Minibinder substitutions against an HTH cro/C1-type domain-containing protein

The surface that the binder covers on its target, an HTH cro/C1-type domain-containing protein, is made of short helices and adjoining loops, with nonpolar side chains lying among polar and basic ones.

Target sequence: MPIAVDIDVMLAKRKMSVGELAERVGITPANLAVLKNGRAKAVRFSTLTALCQVLDCQPGDLLRWESGHPADPRDPAETAAAVESGTP

The starting design is a helical minibinder of 94 residues: SLQRKIEAALDLLAISQGMSAEELYNLLYNFLKSWFGMSDEQIARLVEGQRDAIREVIEVYKRTGAASEELIRELESLLRMVEAVVARLRRRLQ

Co-folded model of the target and the binder:
């Protein structure tokens, strides 16, 4: 799996809405949508800097890498159902 | 301002690498609907604004020579993808 940008944990820790983040960072809602989805294949260091400043965190809090097999992409409906059901 | 349009276009270019227009459409629509609570018309207007900003950035770069031909080609490819997203958003509204 490639490196992913994940801002959800820091948004939760700072109790900050996506709208407030977009406004304070100066990122458009559309760009934030792409970034927050975790599918971004690149991010500019200037954008990463602004995120860290507003969220008061380090780049490592926003970037993750996970090993895995990309042979079967997640089904969003199946993933959502598993989360709601509390499947072990 | 022009500088904000340039920054937004360069950000989108970077973060959308390798996406199809269909992927970008689904991602934008679902996120803006779910997390920003936008109506379909608001989403269309927002993405149209981004389309127009990208067009302006390309025009300025071509006129001034301030960007490489490679960057201009990348921005033009991005523009085509965003135009396809706008077209799909507008079809949804009919």
């Amino acid at each position: 799996m490639p490196i992913a940008v994940d801002i959800d944990v820091m948004l939760a820790k700072r109790k900050m809405s996506v709208g407030e983040l977009a406004e304070r960072v100066g990122i458009t809602p559309a760009n934030l949508a792409v970034l927050k989805n975790g599918r971004a294949k690149a991010v500019r260091f200037s954008t990463l800097t602004a995120l860290c400043q507003v969220l008061d965190c380090q780049p490592g809090d926003l970037l993750r890498w996970e090993s895995g097999h990309p042979a079967d992409p997640r089904d969003p409906a199946e993933t959502a159902a598993a989360v709601e059901s509390g499947t072990p | 301002s022009l500088q904000r349009k340039i920054e937004a276009a360069l950000d989108l270019l970077a973060i959308s690498q390798g996406m199809s227009a269909e992927e970008l459409y689904n991602l934008l629509y679902n996120f803006l609907k779910s997390w920003f609570g936008m109506s379909d018309e608001q989403i269309a207007r927002l993405v149209e604004g981004q389309r127009d900003a990208i067009r302006e950035v390309i025009e300025v770069y071509k006129r001034t020579g301030a960007a490489s031909e490679e960057l201009i080609r990348e921005l033009e490819s991005l523009l085509r993808m965003v135009e396809a997203v706008v077209a799909r958003l507008r079809r949804r509204l009919q």

All structures here, and all verdicts on whether binding rises, falls or holds, are computed rather than measured. Each mutant is made from the current lead, the best design so far, and compared with it.

1. Should D11H be made, recognition of the target is predicted to deteriorate sharply. Asp11, in the binder's first helix, forms a salt bridge with target Arg44 and a hydrogen bond to target Thr47. The mutant cannot be placed reliably, but histidine lacks the negative charge, so loss of the salt bridge is a likely cause.

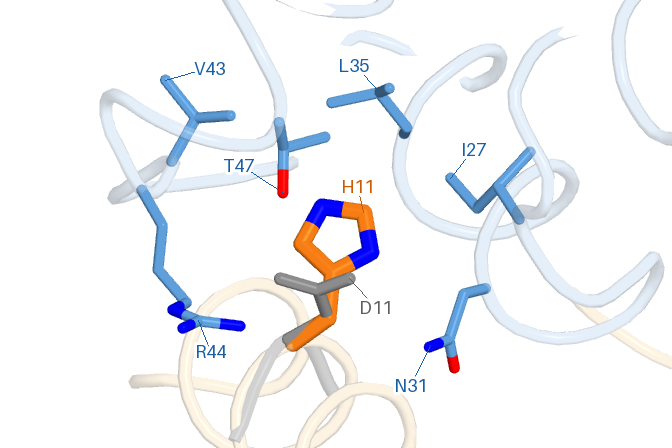
D11H laid onto the earlier design's pose near target Arg44 and Thr47, with the old side chain gray, the new one orange and target residues blue. Throughout, dashed lines are the polar contacts of just the one model drawn; the discussion ignores those that don't recur across predictions.

2. The pair S16L and F31Y gives a much looser predicted binder. The binder's loop residue Ser16 only grazes target Val34, while Phe31, in its second helix, rests against target Val18, Leu32, Ala33 and Lys36. No dependable complex emerges, and neither substitution can be singled out.

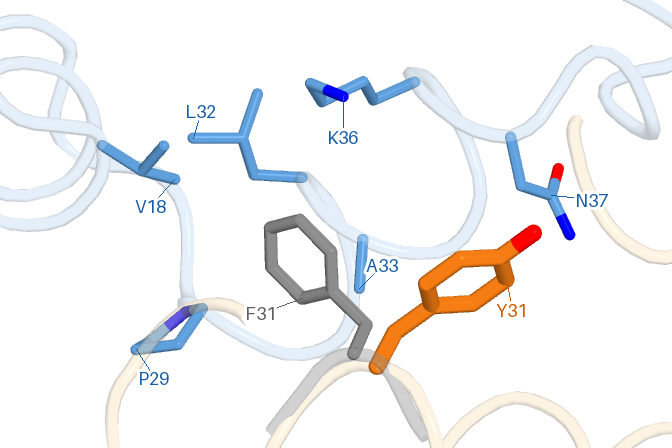
F31Y beside target Val18, Leu32, Ala33 and Lys36.

3. Predicted affinity for Q17E is essentially unaltered. Glutamine and glutamate in this binder loop both merely brush target Lys41 and Ala42. A nearby lysine does not guarantee that a new acid will form a salt bridge.

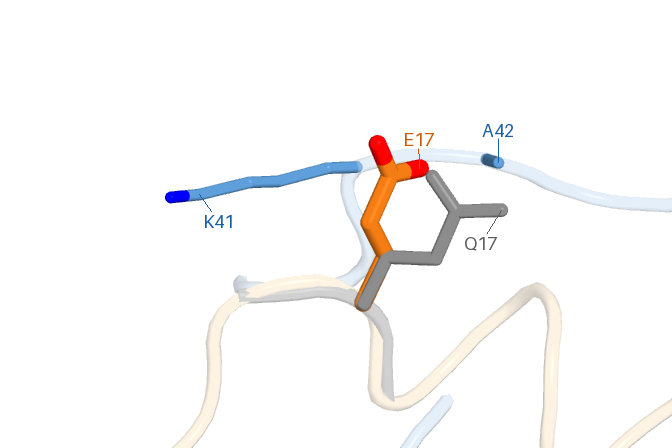
Q17E beside target Lys41 and Ala42.

4. In mutant E7K, modelled target binding is diminished. Glu7, in the binder's first helix, holds target Arg44 through a salt bridge and a backbone hydrogen bond. The mutant's placement is uncertain, but lysine plausibly replaces attraction with repulsion.

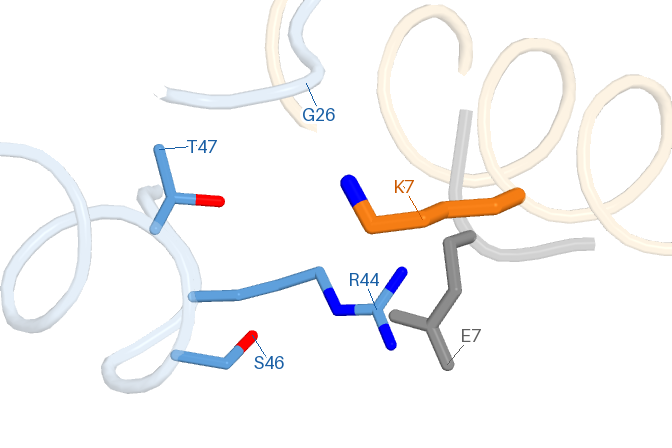
E7K near target Arg44, Ser46 and Thr47.

5. Should I15R and W35F be made, recognition is expected to fall steeply. The binder's first-helix Ile15 lies against target Asn31, Val34 and Ala40, and its second-helix Trp35 against target Val18 and Lys36. Burying arginine in a largely nonpolar site could be costly, though with two substitutions and no trustworthy structure this remains a guess.

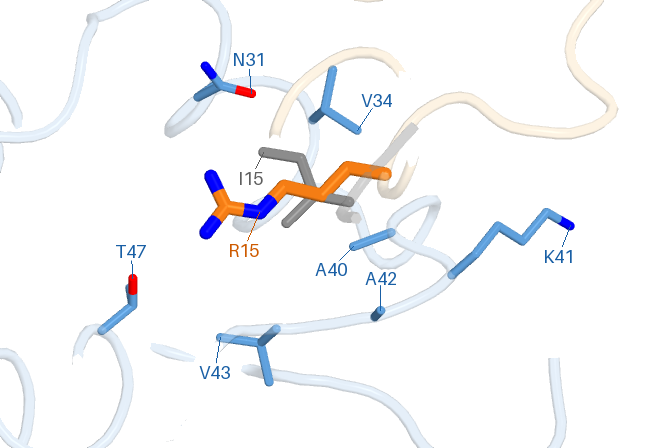
I15R among target Asn31, Val34 and Ala40.

6. With F31G, the result is a far tighter predicted binder, which becomes the current lead. Binder Phe31 lies against target Val18, Leu32, Ala33 and Lys36, whereas glycine scarcely reaches that alanine. Yet binder Leu24 and Leu28 now meet target Val34, and binder Leu32 meets target Ala30. Glycine usually destabilizes a helix, so the gain suggests that the bulky ring holds its neighbours away from the target.

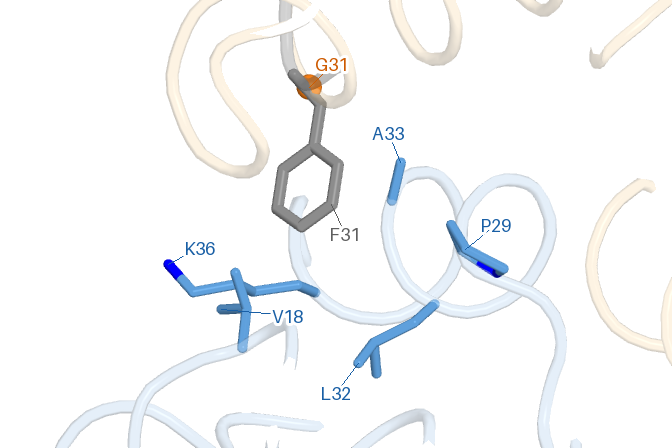
F31G facing target Val18, Leu32, Ala33 and Lys36.

7. Computed affinity for M19L with L27S is about the same, and the pair is not kept. In the binder's loop, leucine gives up most of Met19's contact with target Val34 and Arg39. Binder Leu27 touches target Asn37 and Arg39; serine instead touches target Val34 and Asn37, hydrogen bonding to the latter. Loss and gain may cancel.

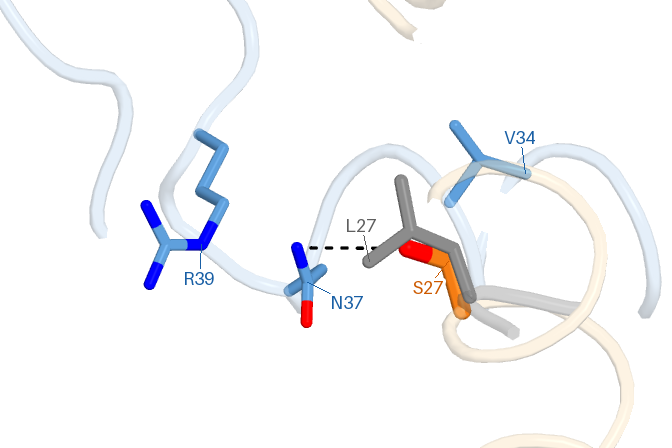
L27S beside target Val34, Asn37 and Arg39.

8. In the mutant carrying E7D and Q50E, predicted binding is preserved, and the current lead stands. The shorter binder Asp7 retains both interactions with target Arg44. In the binder's third helix, Glu50 trades glutamine's hydrogen bond to target Asn31 for one to target Thr28, and lies against that threonine and target Ala30, apparently an even exchange.

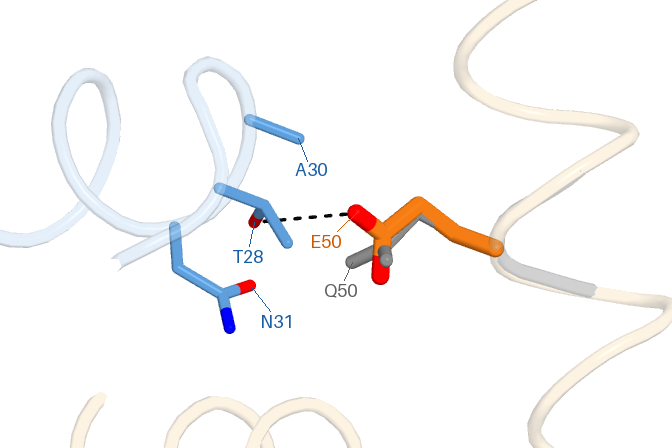
Q50E near target Thr28, Ala30 and Asn31, with the old binder laid onto the new pose.

9. Should A14W and L32W be made, modelled recognition deteriorates greatly. Binder Ala14 skims target Ala42 and Arg44, while binder Leu32 fits against target Pro29, Ala30 and Ala33. Either tryptophan might be too large for its space, but there is no reliable structure to show which.

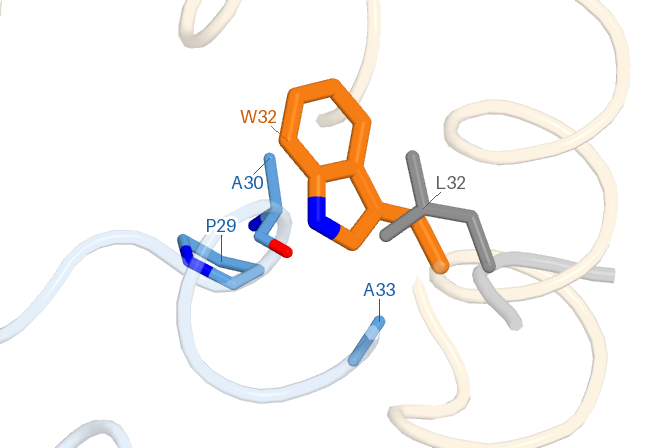
L32W against target Pro29, Ala30 and Ala33.

10. Combining L10F and I15R yields a far looser predicted binder, with no well-defined placement. In the current lead, Leu10 leans on target Arg44, and Ile15 on target Asn31, Val34 and Leu35. A second steep loss involving I15R adds suspicion of the arginine without isolating it.

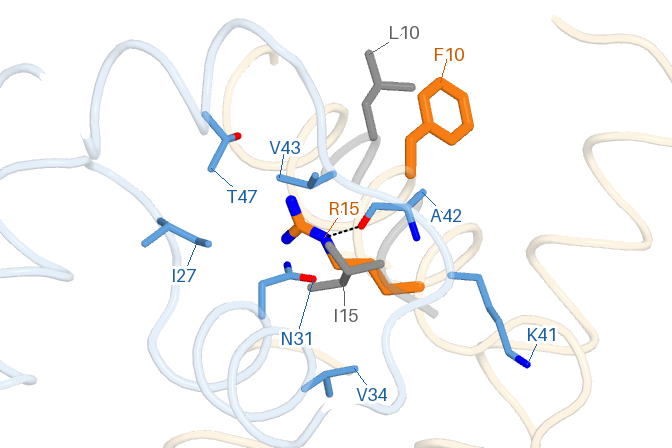
I15R and L10F with target Asn31, Val34, Ala42 and Val43.

11. Predicted affinity for E7D with L46E is improved, and both pass into the current lead. Binder Asp7 keeps its hold on target Arg44. In the binder's third helix, Leu46 touches only target Ala30, whereas Glu46 also reaches target Pro29 and hydrogen bonds to that alanine's backbone. Binder Gln50 gains a hydrogen bond to target Thr28. Carboxylates suit the exposed backbone amides at the start of a helix, which may explain the gain, although L46E is not tested alone.

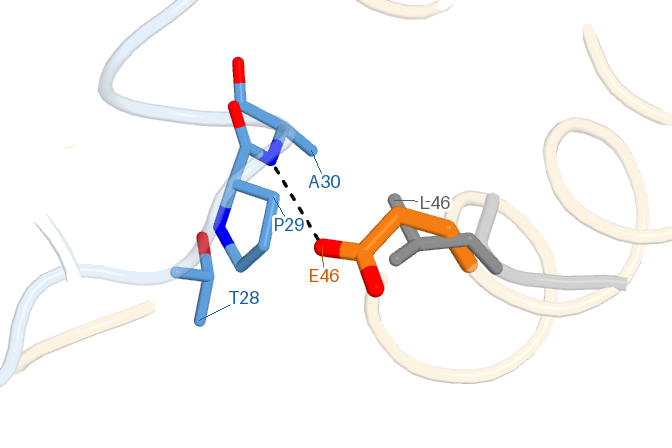
L46E beside target Thr28, Pro29 and Ala30.

12. In the mutant carrying A14D and W35E, computed binding is diminished. Binder position 14 still touches target Ala42. Binder Trp35 covers target Val18, Ala33, Lys36 and Asn37; glutamate leaves the first two, but forms a salt bridge with the lysine and a hydrogen bond to the asparagine. Binder Asp7 also loses its backbone hydrogen bond to target Arg44. The losses seem to outweigh the new polar contacts.

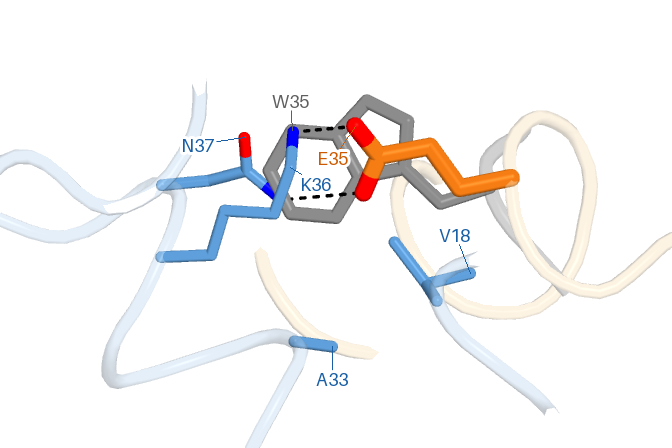
W35E facing target Val18, Ala33, Lys36 and Asn37.

13. Should A8I and L12E be made, recognition is expected to continue much as before, so neither is kept. In the binder's first helix, Ile8 retains alanine's backbone hydrogen bond to target Asn31 and adds contact with target Thr28, while Glu12 loses most of leucine's contact with that asparagine. These small shifts may offset each other.

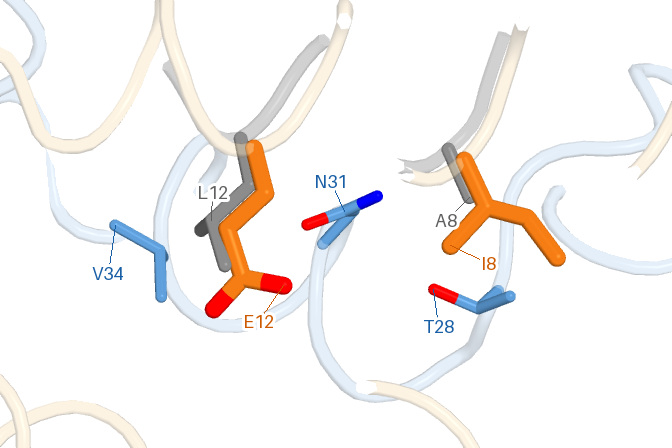
A8I and L12E near target Thr28, Asn31 and Val34.

14. Modelled affinity for I15E with F36N is severely compromised. Binder Glu15 occupies isoleucine's site against target Asn31, Val34, Leu35 and Ala40, putting a charge among mostly nonpolar groups, though it adds a backbone hydrogen bond with target Lys41. Phe36, in the binder's second helix, spans target Val18, Gly19, Ala22, Pro29 and Leu32, a patch that asparagine hardly reaches. Both buried charge and lost packing could contribute.

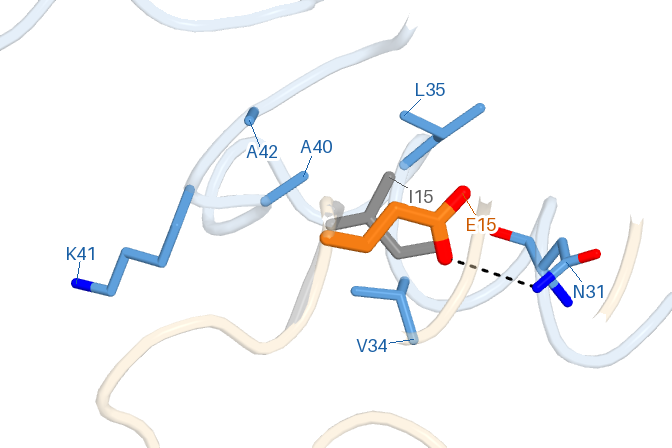
I15E among target Asn31, Val34, Leu35, Ala40 and Lys41.

15. In the mutant carrying L28Q and W35D, predicted binding is enhanced, making it the current lead. Binder Gln28 keeps leucine's contact with target Val34 but leaves target Ala30, and binder Leu27 gains target Val34 and Gly38. Binder Asp35 forms a salt bridge with target Lys36 and a hydrogen bond to target Asn37, as glutamate does, yet also stays against target Val18. The shorter acid may fit better, but the two mutants differ in their partner substitutions too.

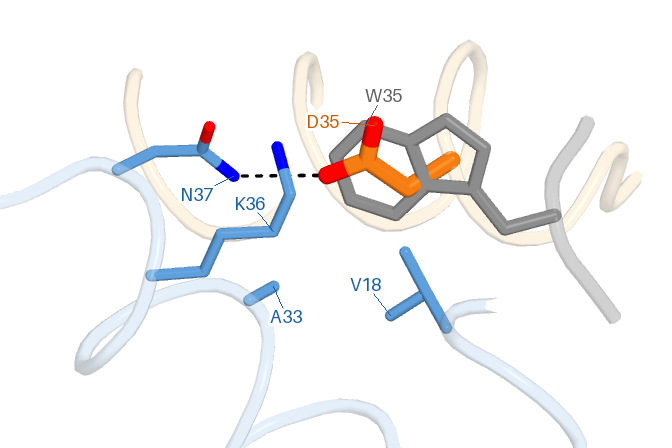
W35D facing target Val18, Ala33, Lys36 and Asn37.

16. Together, A14D and I15F give a binder predicted to be about as tight as the current lead, which stays. Binder Asp14 remains on target Ala42 and adds a salt bridge with target Arg44. Binder Phe15 keeps isoleucine's partners and adds target Ile27, Ala40 and Val43. Meanwhile, binder Leu12 leaves target Asn31 and binder Leu27 leaves target Val34, perhaps cancelling the benefit.

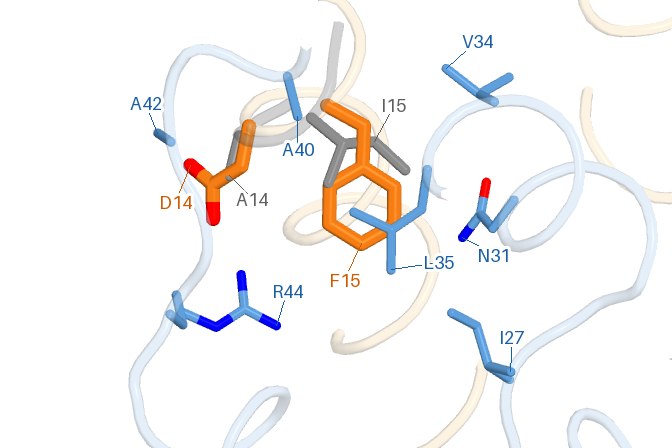
I15F and A14D with target Ile27, Val34, Leu35, Ala42 and Arg44.

17. Should L10E and F36K be made, recognition is predicted to worsen sharply. Binder Glu10 lies against target Arg44 as leucine does, without forming a salt bridge. Binder Lys36 retains only target Gly19 and Pro29 from phenylalanine's patch, and binder Asp35 loses its packing against target Lys36. Losing the ring again accompanies a large drop, though again alongside another substitution.

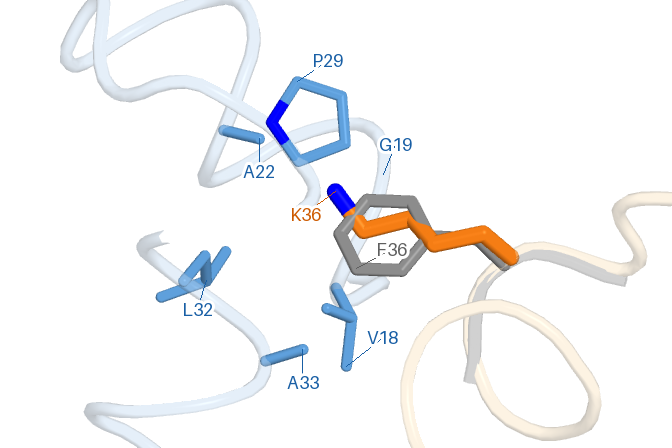
F36K over target Val18, Gly19, Ala22, Pro29 and Leu32.

The best design overall is mutant 15, which carries E7D, L28Q, F31G, W35D and L46E. It is predicted to bind far better than the start, and its interface is modelled with confidence.

Final sequence: SLQRKIDAALDLLAISQGMSAEELYNLQYNGLKSDFGMSDEQIAREVEGQRDAIREVIEVYKRTGAASEELIRELESLLRMVEAVVARLRRRLQ

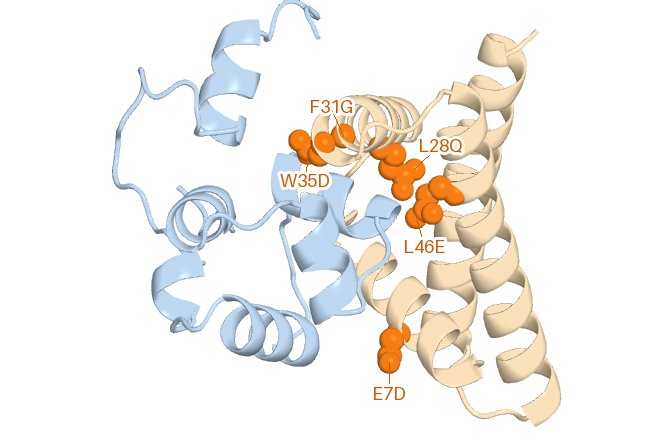
The final complex, with the target pale blue, the binder pale orange and side chains that differ from the start as orange spheres.

The predictions favor acids at binder positions 7 and 11, facing target Arg44; either aspartate or glutamate serves at 7. They also favor nonpolar binder residues on the target's helices: isoleucine or phenylalanine at 15, leucine at 32 and phenylalanine at 36. The clearest single gain comes from glycine at binder position 31, which seems to let the second helix settle closer. Binder Asp35, beside target Lys36 and Asn37, is favored together with binder Gln28, and binder Glu46, at the backbone of target Ala30, together with binder Asp7.

On the binder, the predictions argue against lysine at 7, histidine at 11 and an aromatic ring at 31. More tentatively, since the evidence comes from paired substitutions, they disfavor a charge at 15, tryptophans at 14 and 32, and a polar replacement for the ring at 36.